# Substitutions in a nanobody against a bacterial nucleotidyltransferase domain protein

The target was a bacterial polymerase beta nucleotidyltransferase domain-containing protein.

Target sequence: MTEEVLESIAQRIARAFQPEKVILFGSYASGMPTPDSDVDILVIMETALRPPERDLIVSDLFRPRPCPMDILVYTPQEVQEQLRKRDPFIAEVLRTGRVLYAQK

Starting nanobody, numbered sequentially along the chain: EVQLVESGGGLVQAGDSLRLSCTASGRTSDIPTMAWFRQAPGKEREFVSVIYVRLGITDYADSVRGRFSISADSAKNTVYLQMNSLKPEDTAVYYCAVSSRYLINRRLKPSNVDHWGQGTQVTVSS

This is the structural model for those sequences.
């Protein structure tokens, strides 16, 4: 997986969804991916969609998927709620993840 | 490369219904989003309704919610706006629009539109 492909994925998400942030996490962010690793991405954006509908827009955008990938979509409010609840997953993604795109 | 042709506008009385249609031609296979905007004289072009054509998800401006209904016929590359219970304040030029964006529950702005139709006049007399 090249940096060019990761950048292309992030830019496609940014253009289509106008998110607040796109964060790479997991093994691709830590630099230790295997051939079986998925590209793990957290998209933080405003949306009224329920989680299954978020999966639908992701699948519609990546037809076909350029690589094995897992894209999670949270609203800013959901991120803050998880941090308030002391959820370890979201906190870890925000602490150690690599920001590929941020809205200015 | 994408062309949008609106039809269905006209002069009606308050309380009447109209159905607008917009047919897209050209390179349409990658367009996820079709919308209607309107512009009254002296005002900015404003969002009316959106449909995410492959997903069937719709949204509406508050001023038209419950009165207007957007739908699509993907076999014909056509989107419709059914406008019921029309009011004089609905008088405007109605524009068909396409966008590559999925901006659900965030107001789709004119700057998000990739291609506009030429518009169709709707006039609602009291």
């Amino acid at each position: 997986m090249t940096e060019e492909v990761l950048e292309s994925i992030a830019q496609r998400i940014a253009r289509a969804f106008q998110p607040e942030k796109v964060i790479l996490f997991g093994s691709y962010a830590s630099g230790m991916p295997t051939p079986d690793s998925d590209v793990d991405i957290l998209v933080i954006m405003e949306t009224a969609l329920r989680p299954p509908e978020r999966d639908l827009i992701v699948s519609d955008l990546f037809r076909p998927r350029p690589c094995p990938m897992d894209i999670l979509v949270y609203t800013p409010q959901e991120v803050q709620e998880q941090l308030r609840k002391r959820d370890p997953f979201i906190a870890e993604v925000l602490r150690t993840g690599r920001v590929l795109y941020a809205q200015k | 490369e994408v062309q949008l042709v609106e039809s269905g506008g006209g002069l009606v009385q308050a309380g009447d219904s109209l159905r607008l249609s917009c047919t897209a031609s050209g390179r349409t296979s990658d367009i996820p989003t079709m919308a209607w905007f309107r512009q009254a004289p002296g005002k900015e072009r404003e969002f009316v309704s959106v449909i995410y054509v492959r997903l069937g998800i719709t949204d509406y401006a508050d001023s038209v919610r419950g009165r207007f209904s957007i739908s699509a016929d993907s076999a014909k590359n056509t989107v419709y706006l059914q406008m019921n219970s029309l009011k004089p304040e609905d008088t405007a030029v109605y524009y068909c629009a396409v966008s590559s964006r999925y901006l659900i529950n965030r107001r789709l702005k004119p700057s998000n539109v990739d291609h506009w139709g030429q518009g169709t006049q709707v006039t609602v007399s009291s």

Every structure and outcome here was a computed prediction, with nothing measured in a laboratory.

## V113Y

The binder's V113, in CDR3, had no consistent contact with the target. Replacing it with tyrosine decreased predicted affinity, so the starting design remained the parent sequence. The variant could not be placed reliably on the target, and no contacts explained the loss.

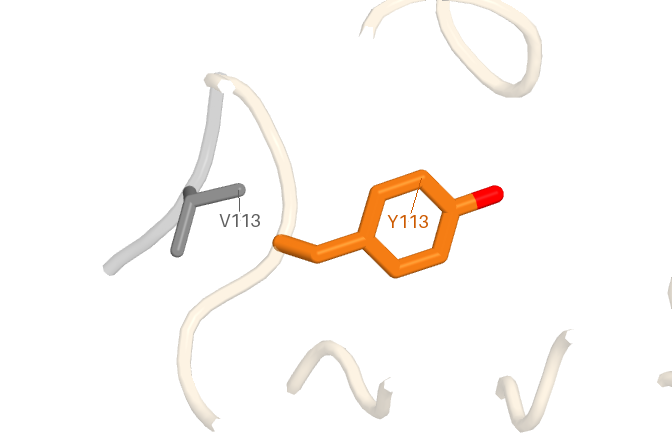
V113Y is shown with the old side chain gray and the new one orange, while target residues, blue in close-ups, are too distant to appear. The close-ups each come from a single predicted structure, whose polar contacts are dashed; the text counts only contacts that most of the models share.

## Y102L

Leucine replaced Y102 of CDR3, which lay against target A16, F17, I57, D60 and L61. The tyrosine also hydrogen-bonded to D60, and its backbone bonded to that of A16. Predicted binding was weaker. The binding mode became uncertain, perhaps because leucine had neither the broad ring nor the hydroxyl.

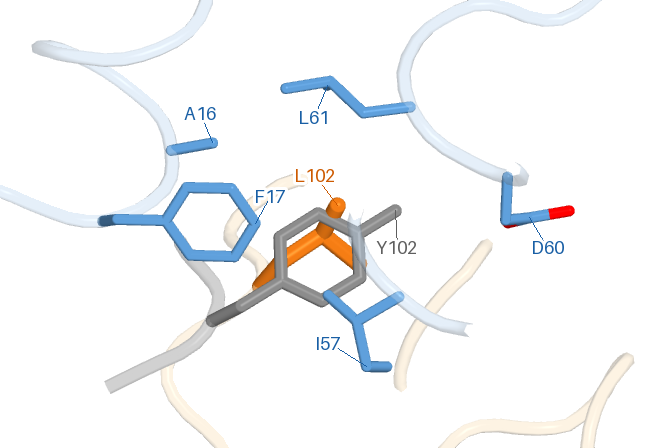
Y102L is shown with target A16, F17, I57, D60 and L61.

## R101E

This substitution reversed the charge of CDR3 residue R101, which hydrogen-bonded to the backbone of target R15 and rested against Q18. Predicted affinity was about the same, and the parent sequence was kept. Glutamate only grazed target R15, A16 and Q18, while binder L103 and R106 lost packing contacts. Arginine's hydrogen bond therefore seemed dispensable.

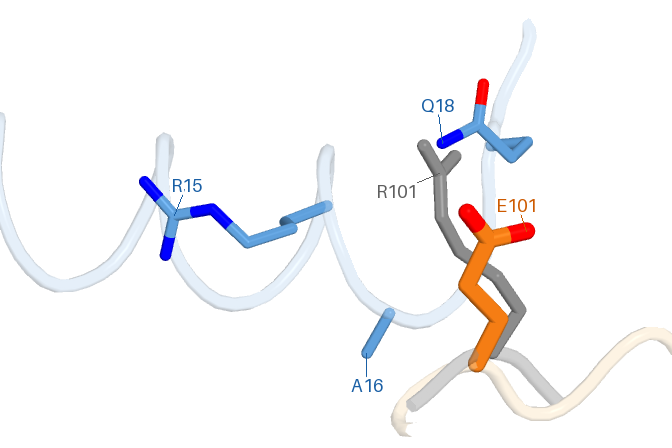
R101E is shown with target R15, A16 and Q18.

## L103F

In CDR3, L103 touched target F17 and Q18 and was changed to phenylalanine. Predicted binding held steady, and the substitution was not adopted. The ring found no lasting partner, although binder I104 gained contact with target T47. The leucine's packing probably contributed little.

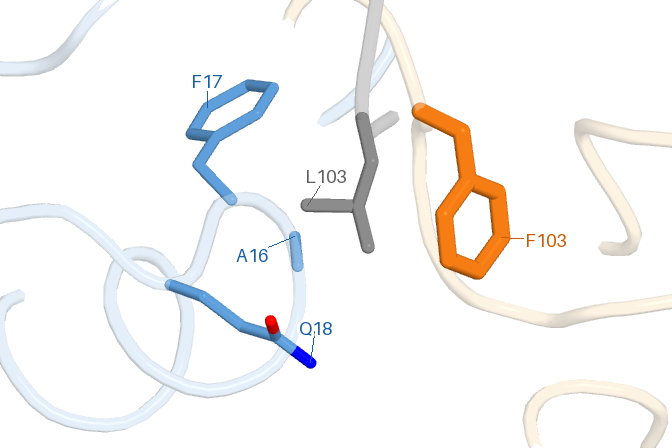
L103F appears beside target A16, F17 and Q18.

## R101I

Isoleucine replaced binder R101, the arginine that contacted target R15 and Q18. Predicted affinity increased, and this variant became the parent sequence. I101 still leaned on Q18 but gave up the hydrogen bond, and binder L103 lost contact with target F17. An uncharged side chain may have suited this spot because it could sit against Q18 without the cost of partly shielding a charge from water.

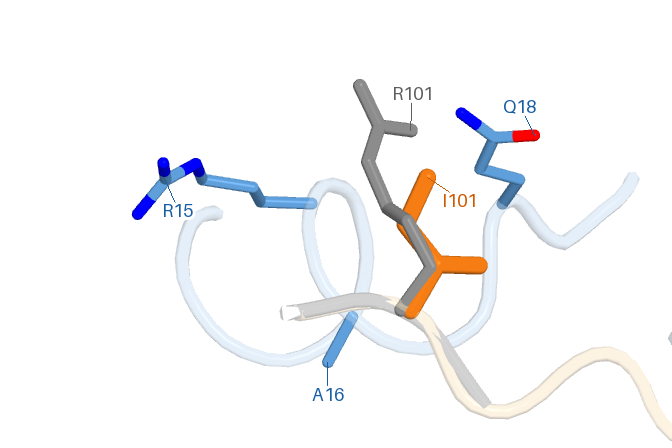
R101I appears beside target R15, A16 and Q18.

## I101Q

The binder's new I101, resting on target Q18, was exchanged for glutamine. Predicted binding was essentially unchanged, so isoleucine stayed. Glutamine touched target A16 and Q18 and hydrogen-bonded to the latter. Since a polar residue served as well, neutrality and reach seemed to matter more than hydrophobicity.

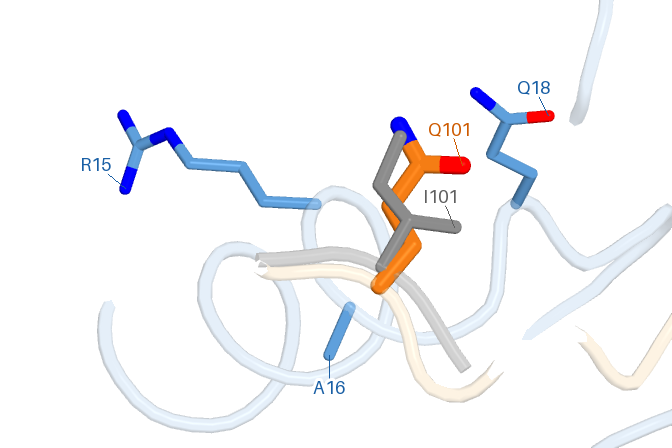
I101Q is drawn with target R15, A16 and Q18.

## I101G

Glycine removed the side chain through which binder I101 met target Q18. This variant had weaker predicted binding. G101 merely brushed target R15 and A16, and a new salt bridge between binder R107 and target E20 did not make up the difference. Lacking a charge was apparently not enough without a side chain to reach Q18.

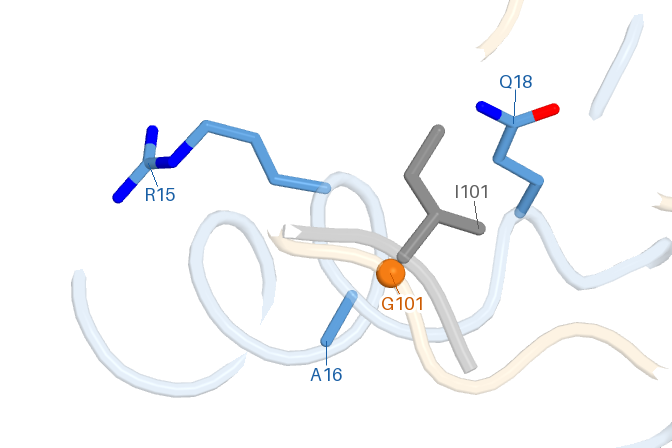
I101G is shown near target R15, A16 and Q18.

## Y102H

Histidine took the place of binder Y102, which bonded to target A16 and D60 and covered the hydrophobic patch around F17, I57 and L61. Predicted affinity decreased sharply. No dependable model of the complex emerged, but the smaller, more polar ring was plausibly a poor match for that patch.

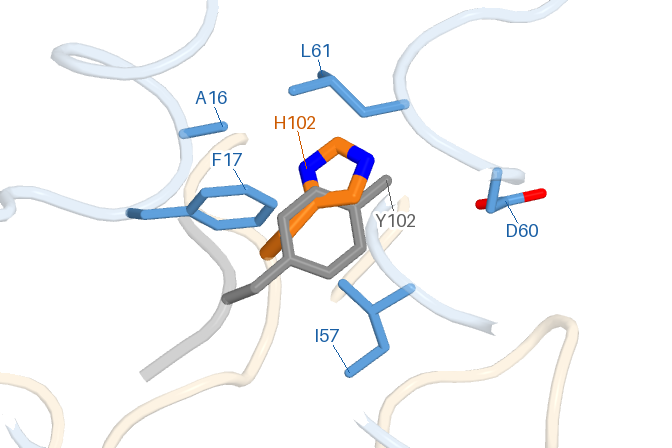
Y102H is drawn with target A16, F17, I57, D60 and L61.

## Y52F

The binder's Y52, in CDR2, had no stable target contact, and phenylalanine removed only its hydroxyl. Predicted binding was much stronger, and Y52F joined R101I in the parent sequence. F52 settled against target L49 and I57. These hydrocarbon side chains could offer a hydroxyl no hydrogen bond, so removing it probably let the ring pack there.

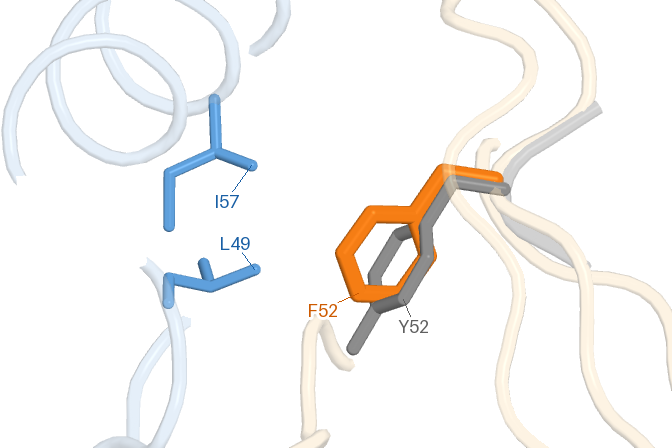
Y52F is shown with target L49 and I57.

## Y102F

The same substitution was made at binder Y102, which packed among target A16, F17, I57, D60 and L61 and hydrogen-bonded to D60. Predicted affinity showed a large decrease. Phenylalanine preserved the packing and the backbone bond to A16, but the bond to D60 vanished, as did the packing of binder R54 against target R63. Unlike the hydroxyl at position 52, this one had a polar partner, which likely explained the opposite outcomes.

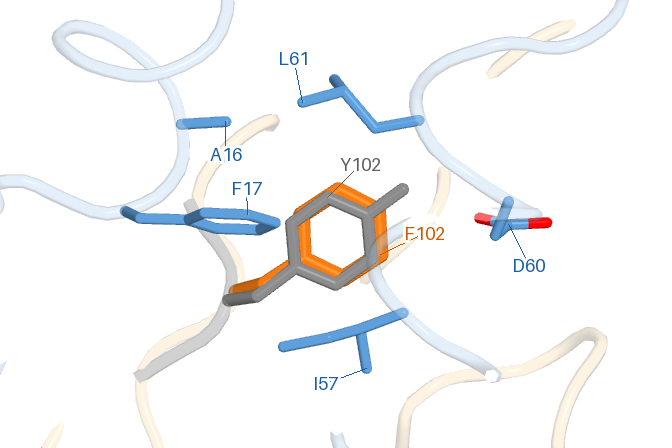
Y102F appears among target A16, F17, I57, D60 and L61.

## Y102T

Threonine replaced binder Y102, whose contacts ran from target A16 and F17 across to D60. Predicted binding became far weaker. The nanobody's placement was uncertain, but a hydroxyl on so short a side chain presumably could not reach D60, and the ring's packing surface was gone too.

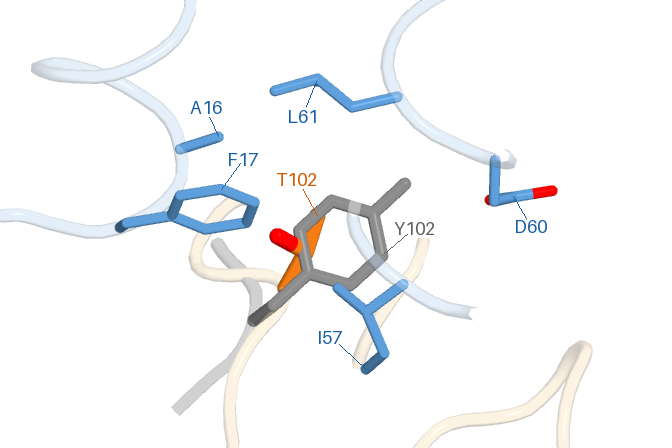
Y102T is shown near target A16, F17, I57, D60 and L61.

## F52L

Binder F52, lying against target L49 and I57, was changed to leucine. Predicted affinity hardly moved, and the parent sequence kept phenylalanine. Leucine made only glancing contact with target I57. The earlier gain may thus have owed more to a nonpolar residue at this position than to the ring's particular contacts.

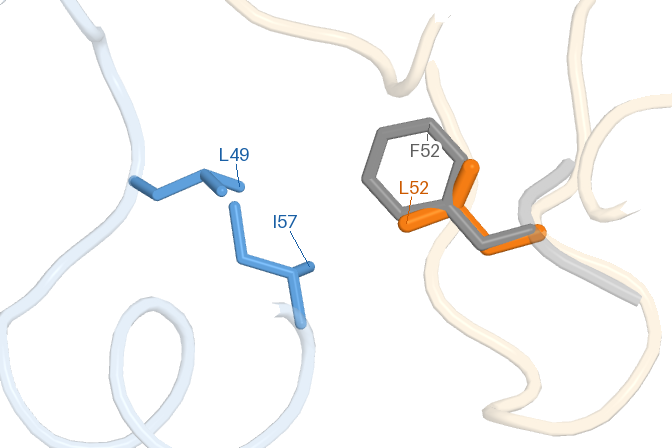
F52L appears beside target L49 and I57.

## Y102A

Alanine cut binder Y102 back to a methyl group, removing the side chain that met target F17, I57, D60 and L61. Predicted affinity decreased steeply. No reliable binding arrangement was found, which suggested that the backbone bond to target A16 could not anchor the loop alone.

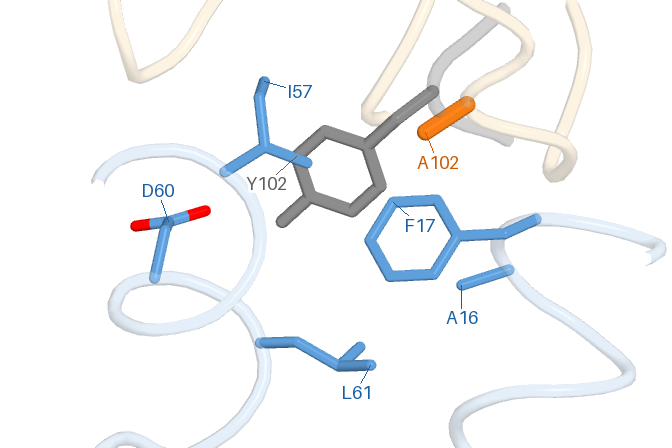
Y102A is drawn with target A16, F17, I57, D60 and L61.

## S100V

In CDR3, S100 only skimmed target A16 and was replaced by valine. Predicted binding was comparable to that of the parent sequence, which kept serine. Valine rested against target R15, and binder R107 gained a salt bridge with target E46, yet these added contacts brought no evident benefit.

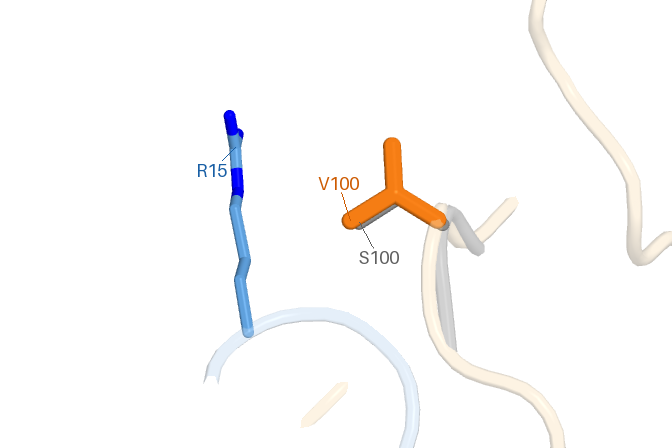
S100V is shown with target R15.

## Y102V

Valine was substituted for binder Y102, the partner of target A16, F17, I57, D60 and L61. The result was much weaker predicted binding. The complex could not be modelled with confidence. Although hydrophobic, valine was probably too short to cover the patch, and its side chain could not hydrogen-bond to D60.

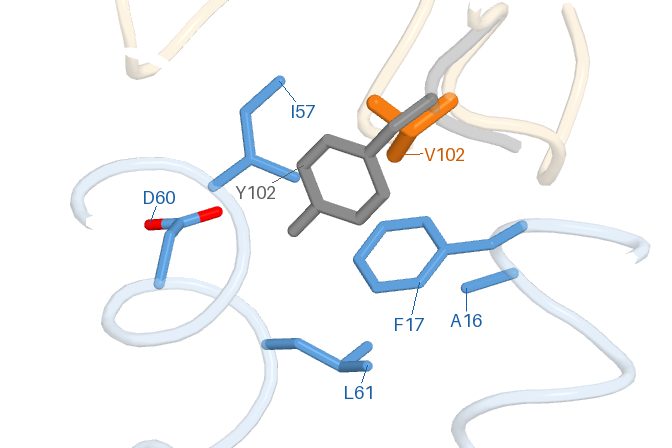
Y102V appears among target A16, F17, I57, D60 and L61.

## I104L

CDR3 residue I104, in contact with target A48 and L49, was changed to its isomer leucine. Predicted affinity increased, and the substitution entered the parent sequence. Leucine touched the same residues, so the contacts did not explain the gain. Moving the branch farther from the backbone may have eased the fit.

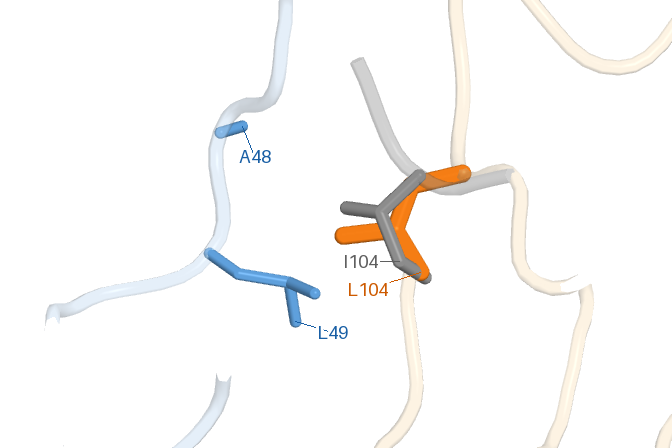
I104L is drawn with target A48 and L49.

## R54W

Tryptophan replaced R54 of CDR2, which formed a salt bridge with target D60 and lay against target R63 despite their like charges. Predicted binding was far weaker. The variant had no trustworthy docked position, possibly because a bulky, neutral ring could not stand in for the charge pair.

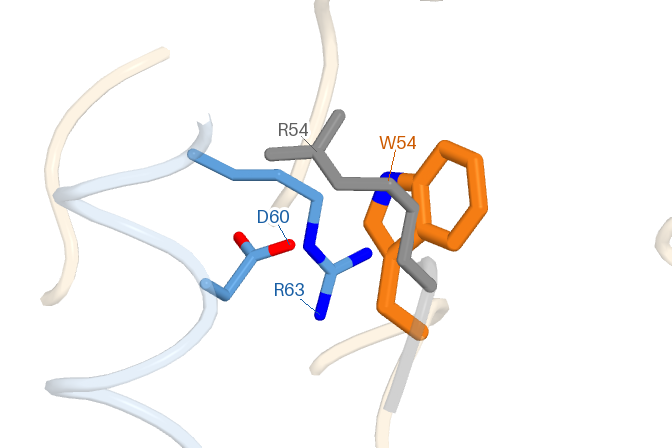
R54W is shown with target D60 and R63.

## R54A

Alanine shortened binder R54, removing its reach toward target D60 and R63. Predicted affinity decreased greatly. A54 scarcely met D60 and the nanobody shifted, with binder F52, L55 and L104 losing their packing against target L49, D60 and A48, respectively. Since both a small and a large replacement fared badly, the missing salt bridge was a likelier cause than crowding.

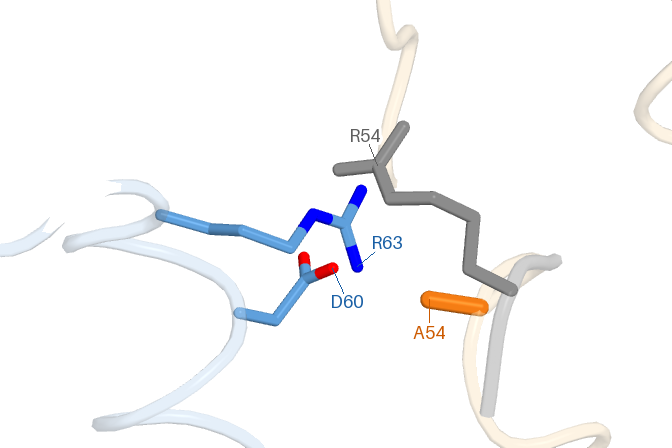
R54A appears beside target D60 and R63.

## Y52F+R101I+I104L

The best design carried Y52F+R101I+I104L, and its predicted binding was much stronger than that of the starting nanobody. Its interface was modelled with confidence.

Final sequence: EVQLVESGGGLVQAGDSLRLSCTASGRTSDIPTMAWFRQAPGKEREFVSVIFVRLGITDYADSVRGRFSISADSAKNTVYLQMNSLKPEDTAVYYCAVSSIYLLNRRLKPSNVDHWGQGTQVTVSS

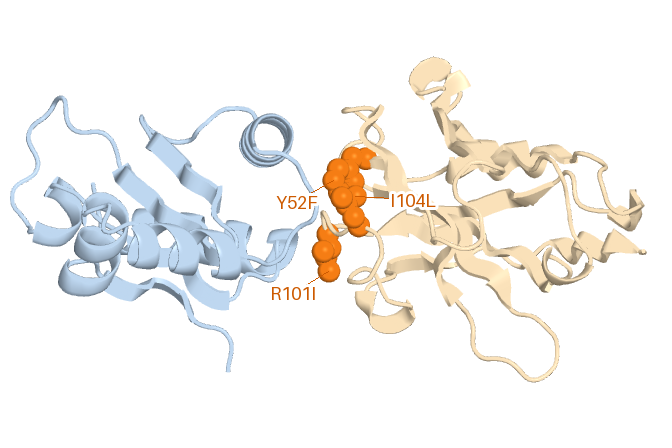
The whole final complex is shown with the target pale blue, the binder pale orange and the side chains of Y52F+R101I+I104L as orange spheres.

## What the predictions favored for this target

The predictions favored a binder that engaged target D60 through both a salt bridge from R54 and a hydrogen bond from Y102. Tyrosine also supplied a ring for the patch formed by target A16, F17, I57 and L61. Every replacement tried at either binder position weakened predicted binding.

Around that core, they favored nonpolar side chains near target L49: phenylalanine or leucine at binder position 52, and leucine over isoleucine at 104. Position 101 did best with an uncharged residue that reached target Q18, either isoleucine or glutamine. Binder positions 100 and 103 each tolerated the substitution tried, without gain.

The choices to avoid, on these predictions, were losing the arginine at 54, losing the hydroxyl or ring at 102, tyrosine at 52 or 113, and glycine, arginine or glutamate at 101.